# Redesigning an antibody Fv against an archaeal zinc-binding protein

The starting design was an antibody Fv modelled against a zinc-binding protein from Archaea. Its heavy-chain domain (VH) lay across helical segments and a strand, while its light-chain domain (VL) reached a neighbouring loop. All structures and rankings came from computer prediction, and none was confirmed by experiment.

Target: MVRNVNENSQKENEKEILLVSCSGASNTGTLSDCVVRELVNENPKKYKLLCLPALALGRKNAMESLKNASHIIVLDGCAMKCATQILQEKGRSPDVSIELAKDCGIKKNMIPTCEKEDVKKIKELVKRATENW

Starting design: VH: QVQLVQSGAEVKKPGSSVKVSCKAFGGNFSLLAISWVRQAPGQGLEWMGRIVPYFDRANYAQKFQGRVTLIADKSTNTAYMELSSLRSEDTAVYYCAGYNPFDPPRGVPIWGQGTMVTVSS VL: DIQMTQSPSSLSASVGDRVTITCRASQGINKQLAWYQQKPEKAPKSLIYAASNLASGVPSRFSGSGSGTDFTLTISSLQPEDFATYYCQQTFGRRLTFGGGTKVEIK

Backbone model:
Amino acid sequence: MVRNVNENSQKENEKEILLVSCSGASNTGTLSDCVVRELVNENPKKYKLLCLPALALGRKNAMESLKNASHIIVLDGCAMKCATQILQEKGRSPDVSIELAKDCGIKKNMIPTCEKEDVKKIKELVKRATENW
Amino acid sequence: QVQLVQSGAEVKKPGSSVKVSCKAFGGNFSLLAISWVRQAPGQGLEWMGRIVPYFDRANYAQKFQGRVTLIADKSTNTAYMELSSLRSEDTAVYYCAGYNPFDPPRGVPIWGQGTMVTVSS
Amino acid sequence: DIQMTQSPSSLSASVGDRVTITCRASQGINKQLAWYQQKPEKAPKSLIYAASNLASGVPSRFSGSGSGTDFTLTISSLQPEDFATYYCQQTFGRRLTFGGGTKVEIK
Repeated sequence: MVRNVNENSQKENEKEILLVSCSGASNTGTLSDCVVRELVNENPKKYKLLCLPALALGRKNAMESLKNASHIIVLDGCAMKCATQILQEKGRSPDVSIELAKDCGIKKNMIPTCEKEDVKKIKELVKRATENW
Repeated sequence: QVQLVQSGAEVKKPGSSVKVSCKAFGGNFSLLAISWVRQAPGQGLEWMGRIVPYFDRANYAQKFQGRVTLIADKSTNTAYMELSSLRSEDTAVYYCAGYNPFDPPRGVPIWGQGTMVTVSS
Repeated sequence: DIQMTQSPSSLSASVGDRVTITCRASQGINKQLAWYQQKPEKAPKSLIYAASNLASGVPSRFSGSGSGTDFTLTISSLQPEDFATYYCQQTFGRRLTFGGGTKVEIK
């Protein structure tokens, strides 16, 4: 049995950072979606997007992504933290769980748009938090 | 390992203003959310407001809206709390407390040592 | 604003006793509640975050429970160094609020 080879392969797979957004209907829910999608598009070797509805349904590929990710970052729009709760129900707590309204000082409203300056700033914070991962 | 160091004790007259500083060491000031909490002698803890320096956004407890101003100076890694129109009931120890939602353990604040502000004639 | 009603306001107990302190929120806050310990003339110290998670370095005799509106801090076997005032704080709302505090005196 070749344990060292298996552990090296597992470590390479575990270097992926899984990004999860609530993608809710509010401005901050929309912002969560904008940020994670821009990060994945900019660096698809480092960042992977999780399909949250698939995870909630227990779909095989979403569950495997959750199990195999080295790190998980969740962006929730508001205090309900629905994405964080879904991950926890599936057995994994996120390494970083951000509530955009509170942690970025954004007043929640129901206008489903992303402020470009907020997207830029939040992306920079995530990149900084993960630079040594 | 962020450390928060506050300015020294102050004695103020009613009607004046006070500005308490809270300087961050050993961490990224921009990543902190900084709350201000006061405690009158023999009384409980009272949240006054919070500022997020990176976004330069603050929100305030309803009781203090209009009298308190929170300020962040990223160039000196220092947050300030300014309380105006001081009254004797504002005599208290004023704390800053910071937490970094990006750094484990999340939601566990680091507290400054407190600043005594005495308002008397 | 979310009001936090903490009880009792004070209690006396002997070393070794089980001590229970409760905190009630005026609306649901999920598990977004913290507990702090404060000794005289000291800054507060974090005990519990997210209702039930012990902060680093906190002895295992401390535990937190609850969700929604009703929360409990328990000290399973009171020690002499546990003489202090304990506060809950909701972290759910945009405006944070503390409970009124519970002073624990050792007989």

Numbering is sequential along each chain. Binder residues are marked VH or VL, and unmarked residues belong to the target.

VH L31, Y54 and F55 lay against the target helix bearing K121 and L125, and VH R57 formed a salt bridge with D118. VH P101 and F102 reached the strand at I98. VH R50 and VL T91 hydrogen-bonded to K102, while VL Q32 and F92 met the loop at A79. This design was the first lead.

## Candidate 1

VH R50E/VL F92M ranked far worse than the starting design. VH R50 had rested against K102 and hydrogen-bonded to its backbone, but glutamate made no lasting contact, despite its complementary charge. The methionine at VL 92 kept A79 and lost M80. Either substitution could have been responsible.

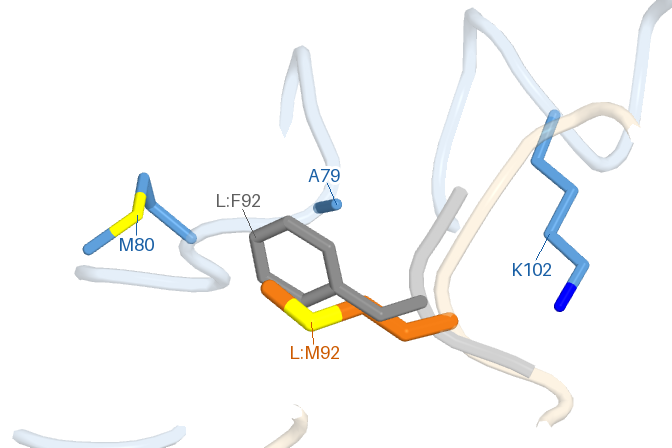
VL F92M near A79, M80 and K102, with the old side chain gray, the new one orange and target residues blue. Dashes in these pictures mark polar contacts in a single prediction; the description keeps to bonds found in a majority of the models.

## Candidate 2

With VH Y54A/R57E, the design ranked far worse and could not be placed reliably. Alanine removed a ring that had covered K121 and L125, along with a hydrogen bond to E124. Glutamate put a negative charge where arginine had paired with D118, which would be expected to repel it.

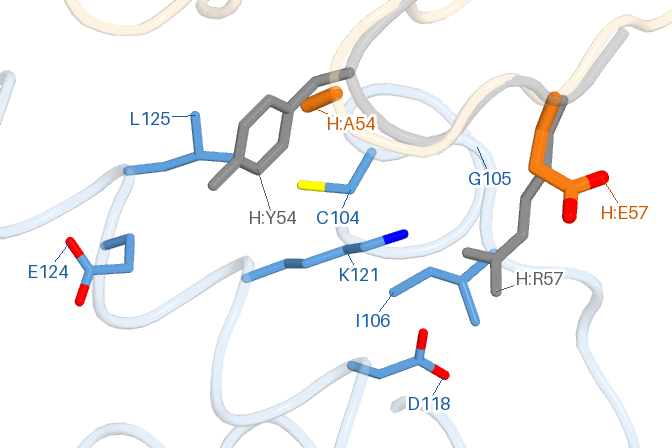
VH Y54A/R57E with the target's C104, D118, K121, E124 and L125.

## Candidate 3

VL T91P/R94K left the ranking about level, and the current lead stayed. The hydrogen bond from VL 91 to K102 used the binder's backbone and survived the change to proline. Neither arginine nor lysine at VL 94 engaged the target consistently.

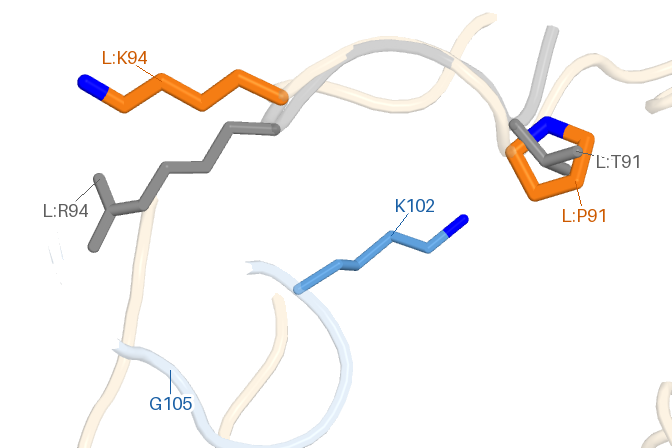
VL T91P/R94K beside K102 and G105.

## Candidate 4

VH L31G/F55L ranked far worse, with no dependable binding arrangement. VH L31 had touched L125, and VH F55 had nestled among C104, K121, I122 and L125. Shrinking both plausibly removed too much nonpolar surface.

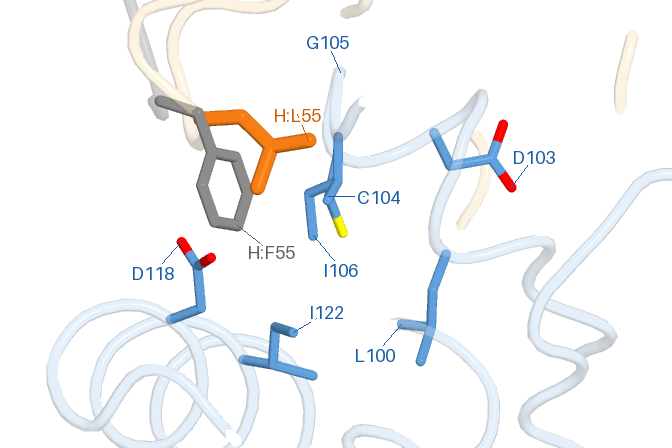
VH F55L near C104 and I122, with the variant laid onto the earlier design's pose.

## Candidate 5

VH L31D/V52A/P101L ranked better and became the current lead. At VH 31, aspartate exchanged a nonpolar contact with L125 for a salt bridge to R128. The leucine at VH 101 now reached L125, keeping D103 but leaving I98, while VH A52 only grazed D103. The backbone of VH S30 also bonded to R128, although VH R50 lost its hydrogen bond. Pairing with R128 while keeping L125 covered may explain the gain, but the three substitutions were not separated.

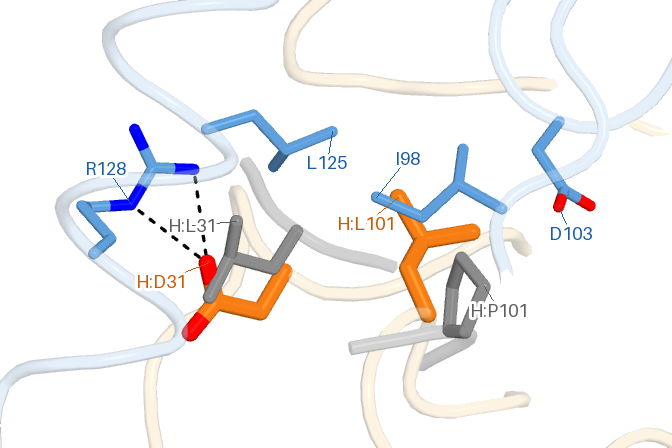
VH L31D/P101L with I98, D103, L125 and R128.

## Candidate 6

The pair VH F55L/F102N ranked far worse, and the Fv shifted to a different pose. VH F102 had spanned V96, L125, R128 and A129, whereas asparagine merely brushed G58 and K90. The leucine at VH 55 landed by L66, K67, G91 and R92. Losing both rings apparently left too little to hold the original site.

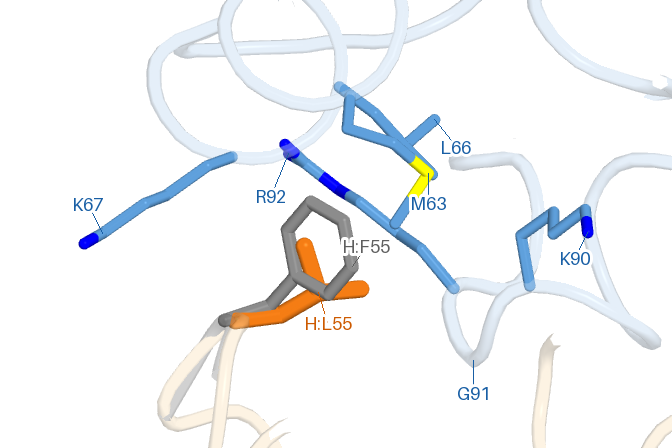
VH F55L near L66, K67, G91 and R92, with the old binder laid onto the new pose.

## Candidate 7

VH S30T/F55S ranked far worse and gave no trustworthy pose. Threonine could in principle have kept the backbone bond from VH 30 to R128. Suspicion therefore fell on VH 55, where a small polar serine was a poor match for I122 and L125.

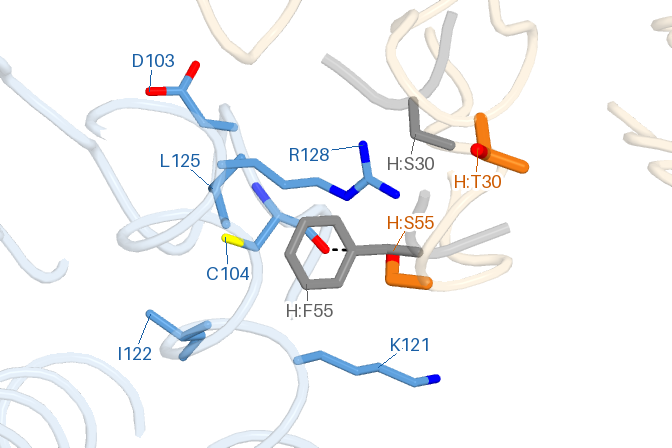
VH S30T/F55S with C104, K121, I122, L125 and R128.

## Candidate 8

Combining VH S30N/Y54L gave a design that ranked better and took over as the current lead. The leucine at VH 54 kept its backbone hydrogen bond and side-chain contact with K121 but left L125. VH N30 only skimmed L125 and R128, losing the serine's backbone bond. Elsewhere, VH D31 settled against R128 and VH R57 reached I106, while VL F92 left M80. These mixed changes did not clearly explain the gain.

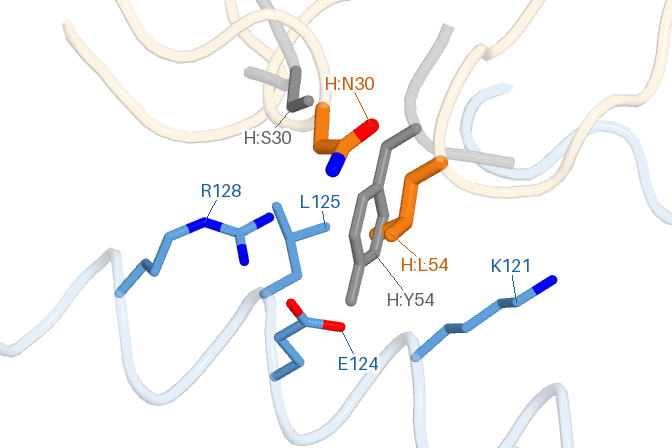
VH S30N/Y54L beside K121, E124, L125 and R128.

## Candidate 9

VH L54V/VL F92L ranked far worse. Valine lost the hydrogen bond to K121 and scarcely reached that residue, and VH D31 and F102 both lost close contact with R128. Leucine at VL 92 still met A79, so the shorter, branched side chain at VH 54 seemed the likelier cause.

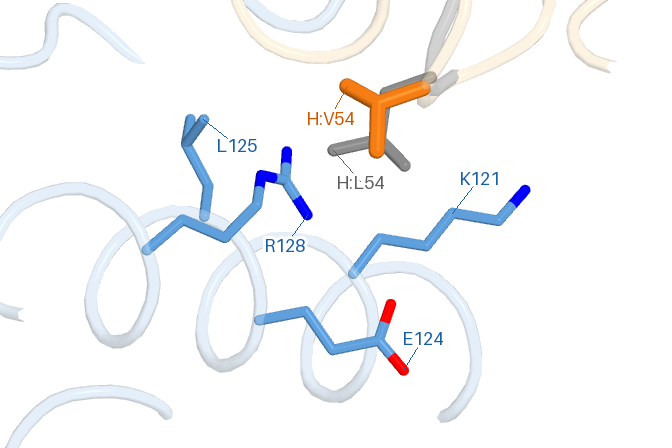
VH L54V beside K121, E124, L125 and R128.

## Candidate 10

The triple substitution VH N28Q/R50D/F55Y ranked far worse, and its placement was uncertain. VH N28 had been marginal to the interface, near R128. Aspartate removed the long side chain that VH R50 had laid against K102, and tyrosine added a hydroxyl that may have fitted poorly beside C104 and I122. Their separate effects were unknown.

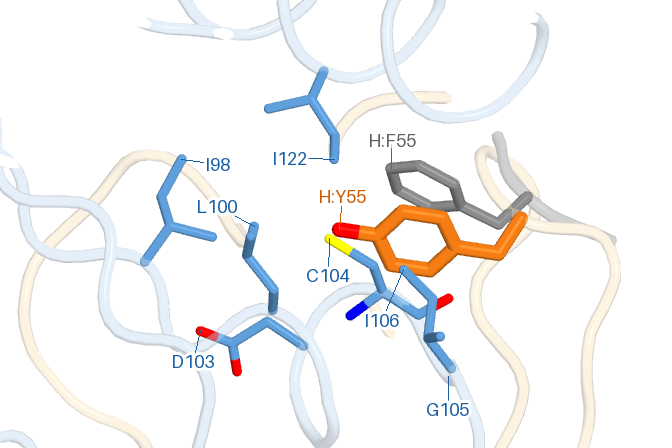
VH F55Y near C104 and I122, with the variant laid onto the earlier design's pose.

## Candidate 11

VL F92M/G93N ranked about the same as the current lead and was not kept. Methionine preserved the A79 contact, and VL 93 remained at the fringe of K102. This tolerance suggested that VH R50E had been the costlier substitution in candidate 1.

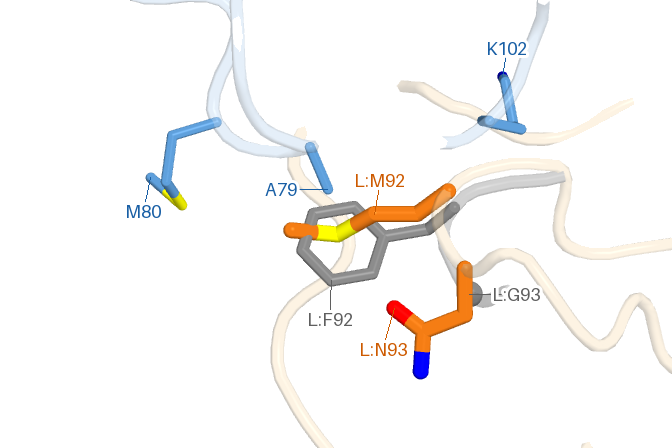
VL F92M/G93N near A79, M80 and K102.

## Candidate 12

VH D31E/R50W/VL Q32Y ranked far worse. Glutamate kept the charge at VH 31 but lost the R128 salt bridge, suggesting that length mattered too. The tyrosine at VL 32 leaned on K81 and gave up glutamine's hydrogen bonds to K102 and the A79 backbone. Tryptophan at VH 50 touched K102 and D103, but its bulk apparently did not compensate.

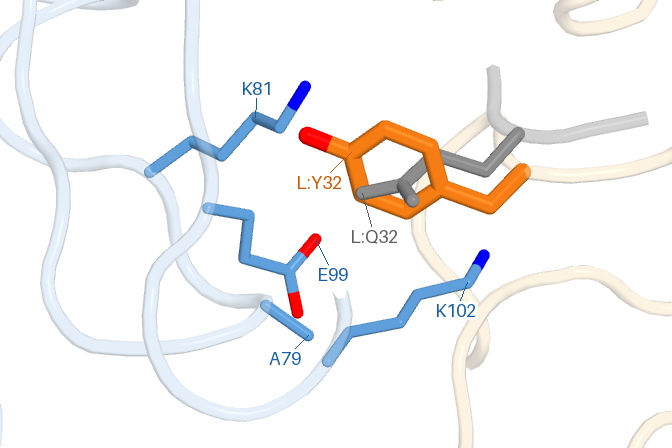
VL Q32Y with A79, K81, E99 and K102.

## Candidate 13

With VH L54V/L101F, the design ranked worse. Valine again lost its hold on K121, and phenylalanine at VH 101 kept D103 but not L125. VH R106 gained a hydrogen bond to the S97 backbone, yet also approached the like-charged K81. The recurring losses around VH V54 supported a preference for a longer side chain there.

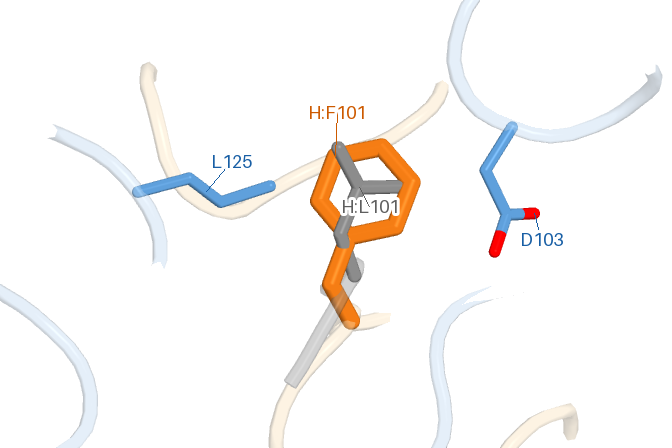
VH L101F beside D103 and L125.

## Candidate 14

VH P53V/F102T ranked better and replaced the current lead. Threonine kept contact with L125 and A129, possibly through its methyl group, while giving up V96 and R128, so a ring was not essential at VH 102. Neither residue at VH 53 held a contact, although removing proline may have reshaped the loop: VH L54 gained E124 and lost its backbone bond to K121. VL F92 also regained M80. The contacts alone did not account for the improvement.

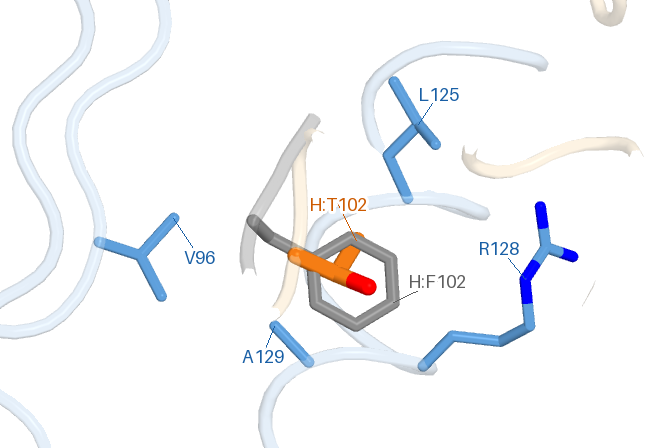
VH F102T with V96, L125, R128 and A129.

## Candidate 15

The ranking hardly moved with VH R106Q/VL F92W, so neither substitution was carried forward. Glutamine kept V96 and added a hydrogen bond to the S97 backbone, while tryptophan covered A79 and M80 as phenylalanine had. VH R57 lost its bond to the C104 backbone, perhaps offsetting any gain.

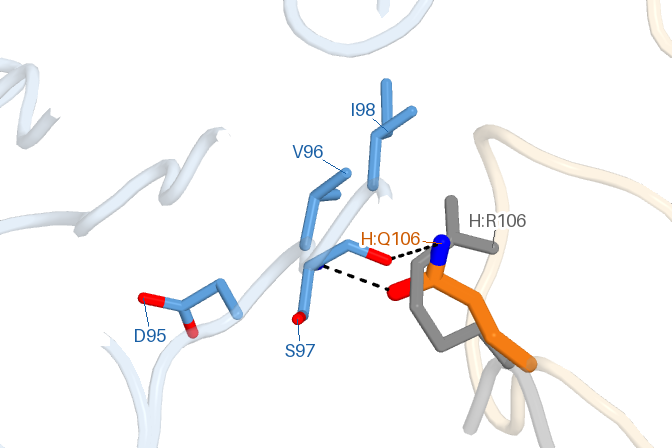
VH R106Q along D95, V96, S97 and I98.

## Candidate 16

VH N28G/D31A/VL T91P ranked worse. Both VH substitutions withdrew side chains from R128, eliminating the salt bridge. Proline at VL 91 again kept the backbone bond to K102, as in candidate 3, so the loss at R128 was the more probable cause.

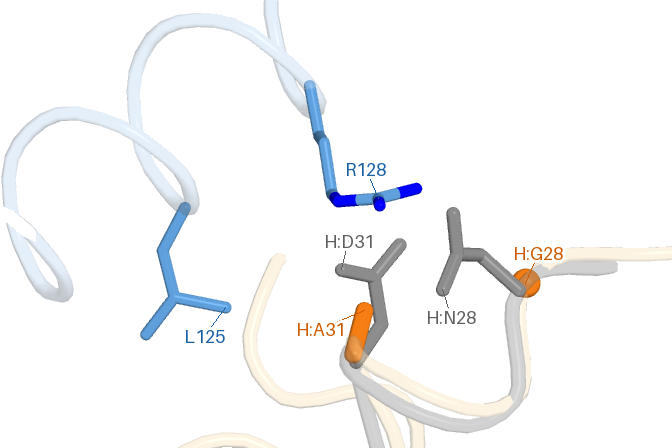
VH N28G/D31A near L125 and R128.

## The final design

Candidate 14 was the best overall. It ranked far better than the start and had a confidently predicted interface. It carried VH S30N/L31D/V52A/P53V/Y54L/P101L/F102T, with VL unchanged.

Final design: VH: QVQLVQSGAEVKKPGSSVKVSCKAFGGNFNDLAISWVRQAPGQGLEWMGRIAVLFDRANYAQKFQGRVTLIADKSTNTAYMELSSLRSEDTAVYYCAGYNLTDPPRGVPIWGQGTMVTVSS VL: DIQMTQSPSSLSASVGDRVTITCRASQGINKQLAWYQQKPEKAPKSLIYAASNLASGVPSRFSGSGSGTDFTLTISSLQPEDFATYYCQQTFGRRLTFGGGTKVEIK

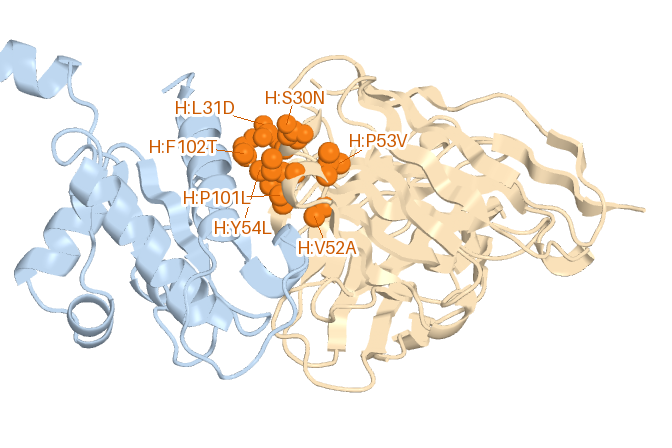
The final complex, with the target pale blue, the binder pale orange and the side chains that differ from the start shown as orange spheres.

## What this target wants from a binder

The predictions favored a nonpolar centre flanked by matched charges. Phenylalanine at VH 55 sat among C104, K121, I122 and L125, with aspartate at VH 31 pairing with R128 and arginine at VH 57 pairing with D118. Leucine suited VH 54 and 101, and threonine sufficed at VH 102. Around K102 and A79, the favored arrangement kept arginine at VH 50, glutamine at VL 32 and a backbone hydrogen bond from VL 91. VL 92 tolerated several large nonpolar side chains.

The predictions argued against replacing VH F55 or R50, shortening VH 54 to valine or alanine, reversing the charge at VH 57 and breaking the salt bridge to R128. Because every candidate combined substitutions, these preferences remained inferences, best supported where a pattern recurred.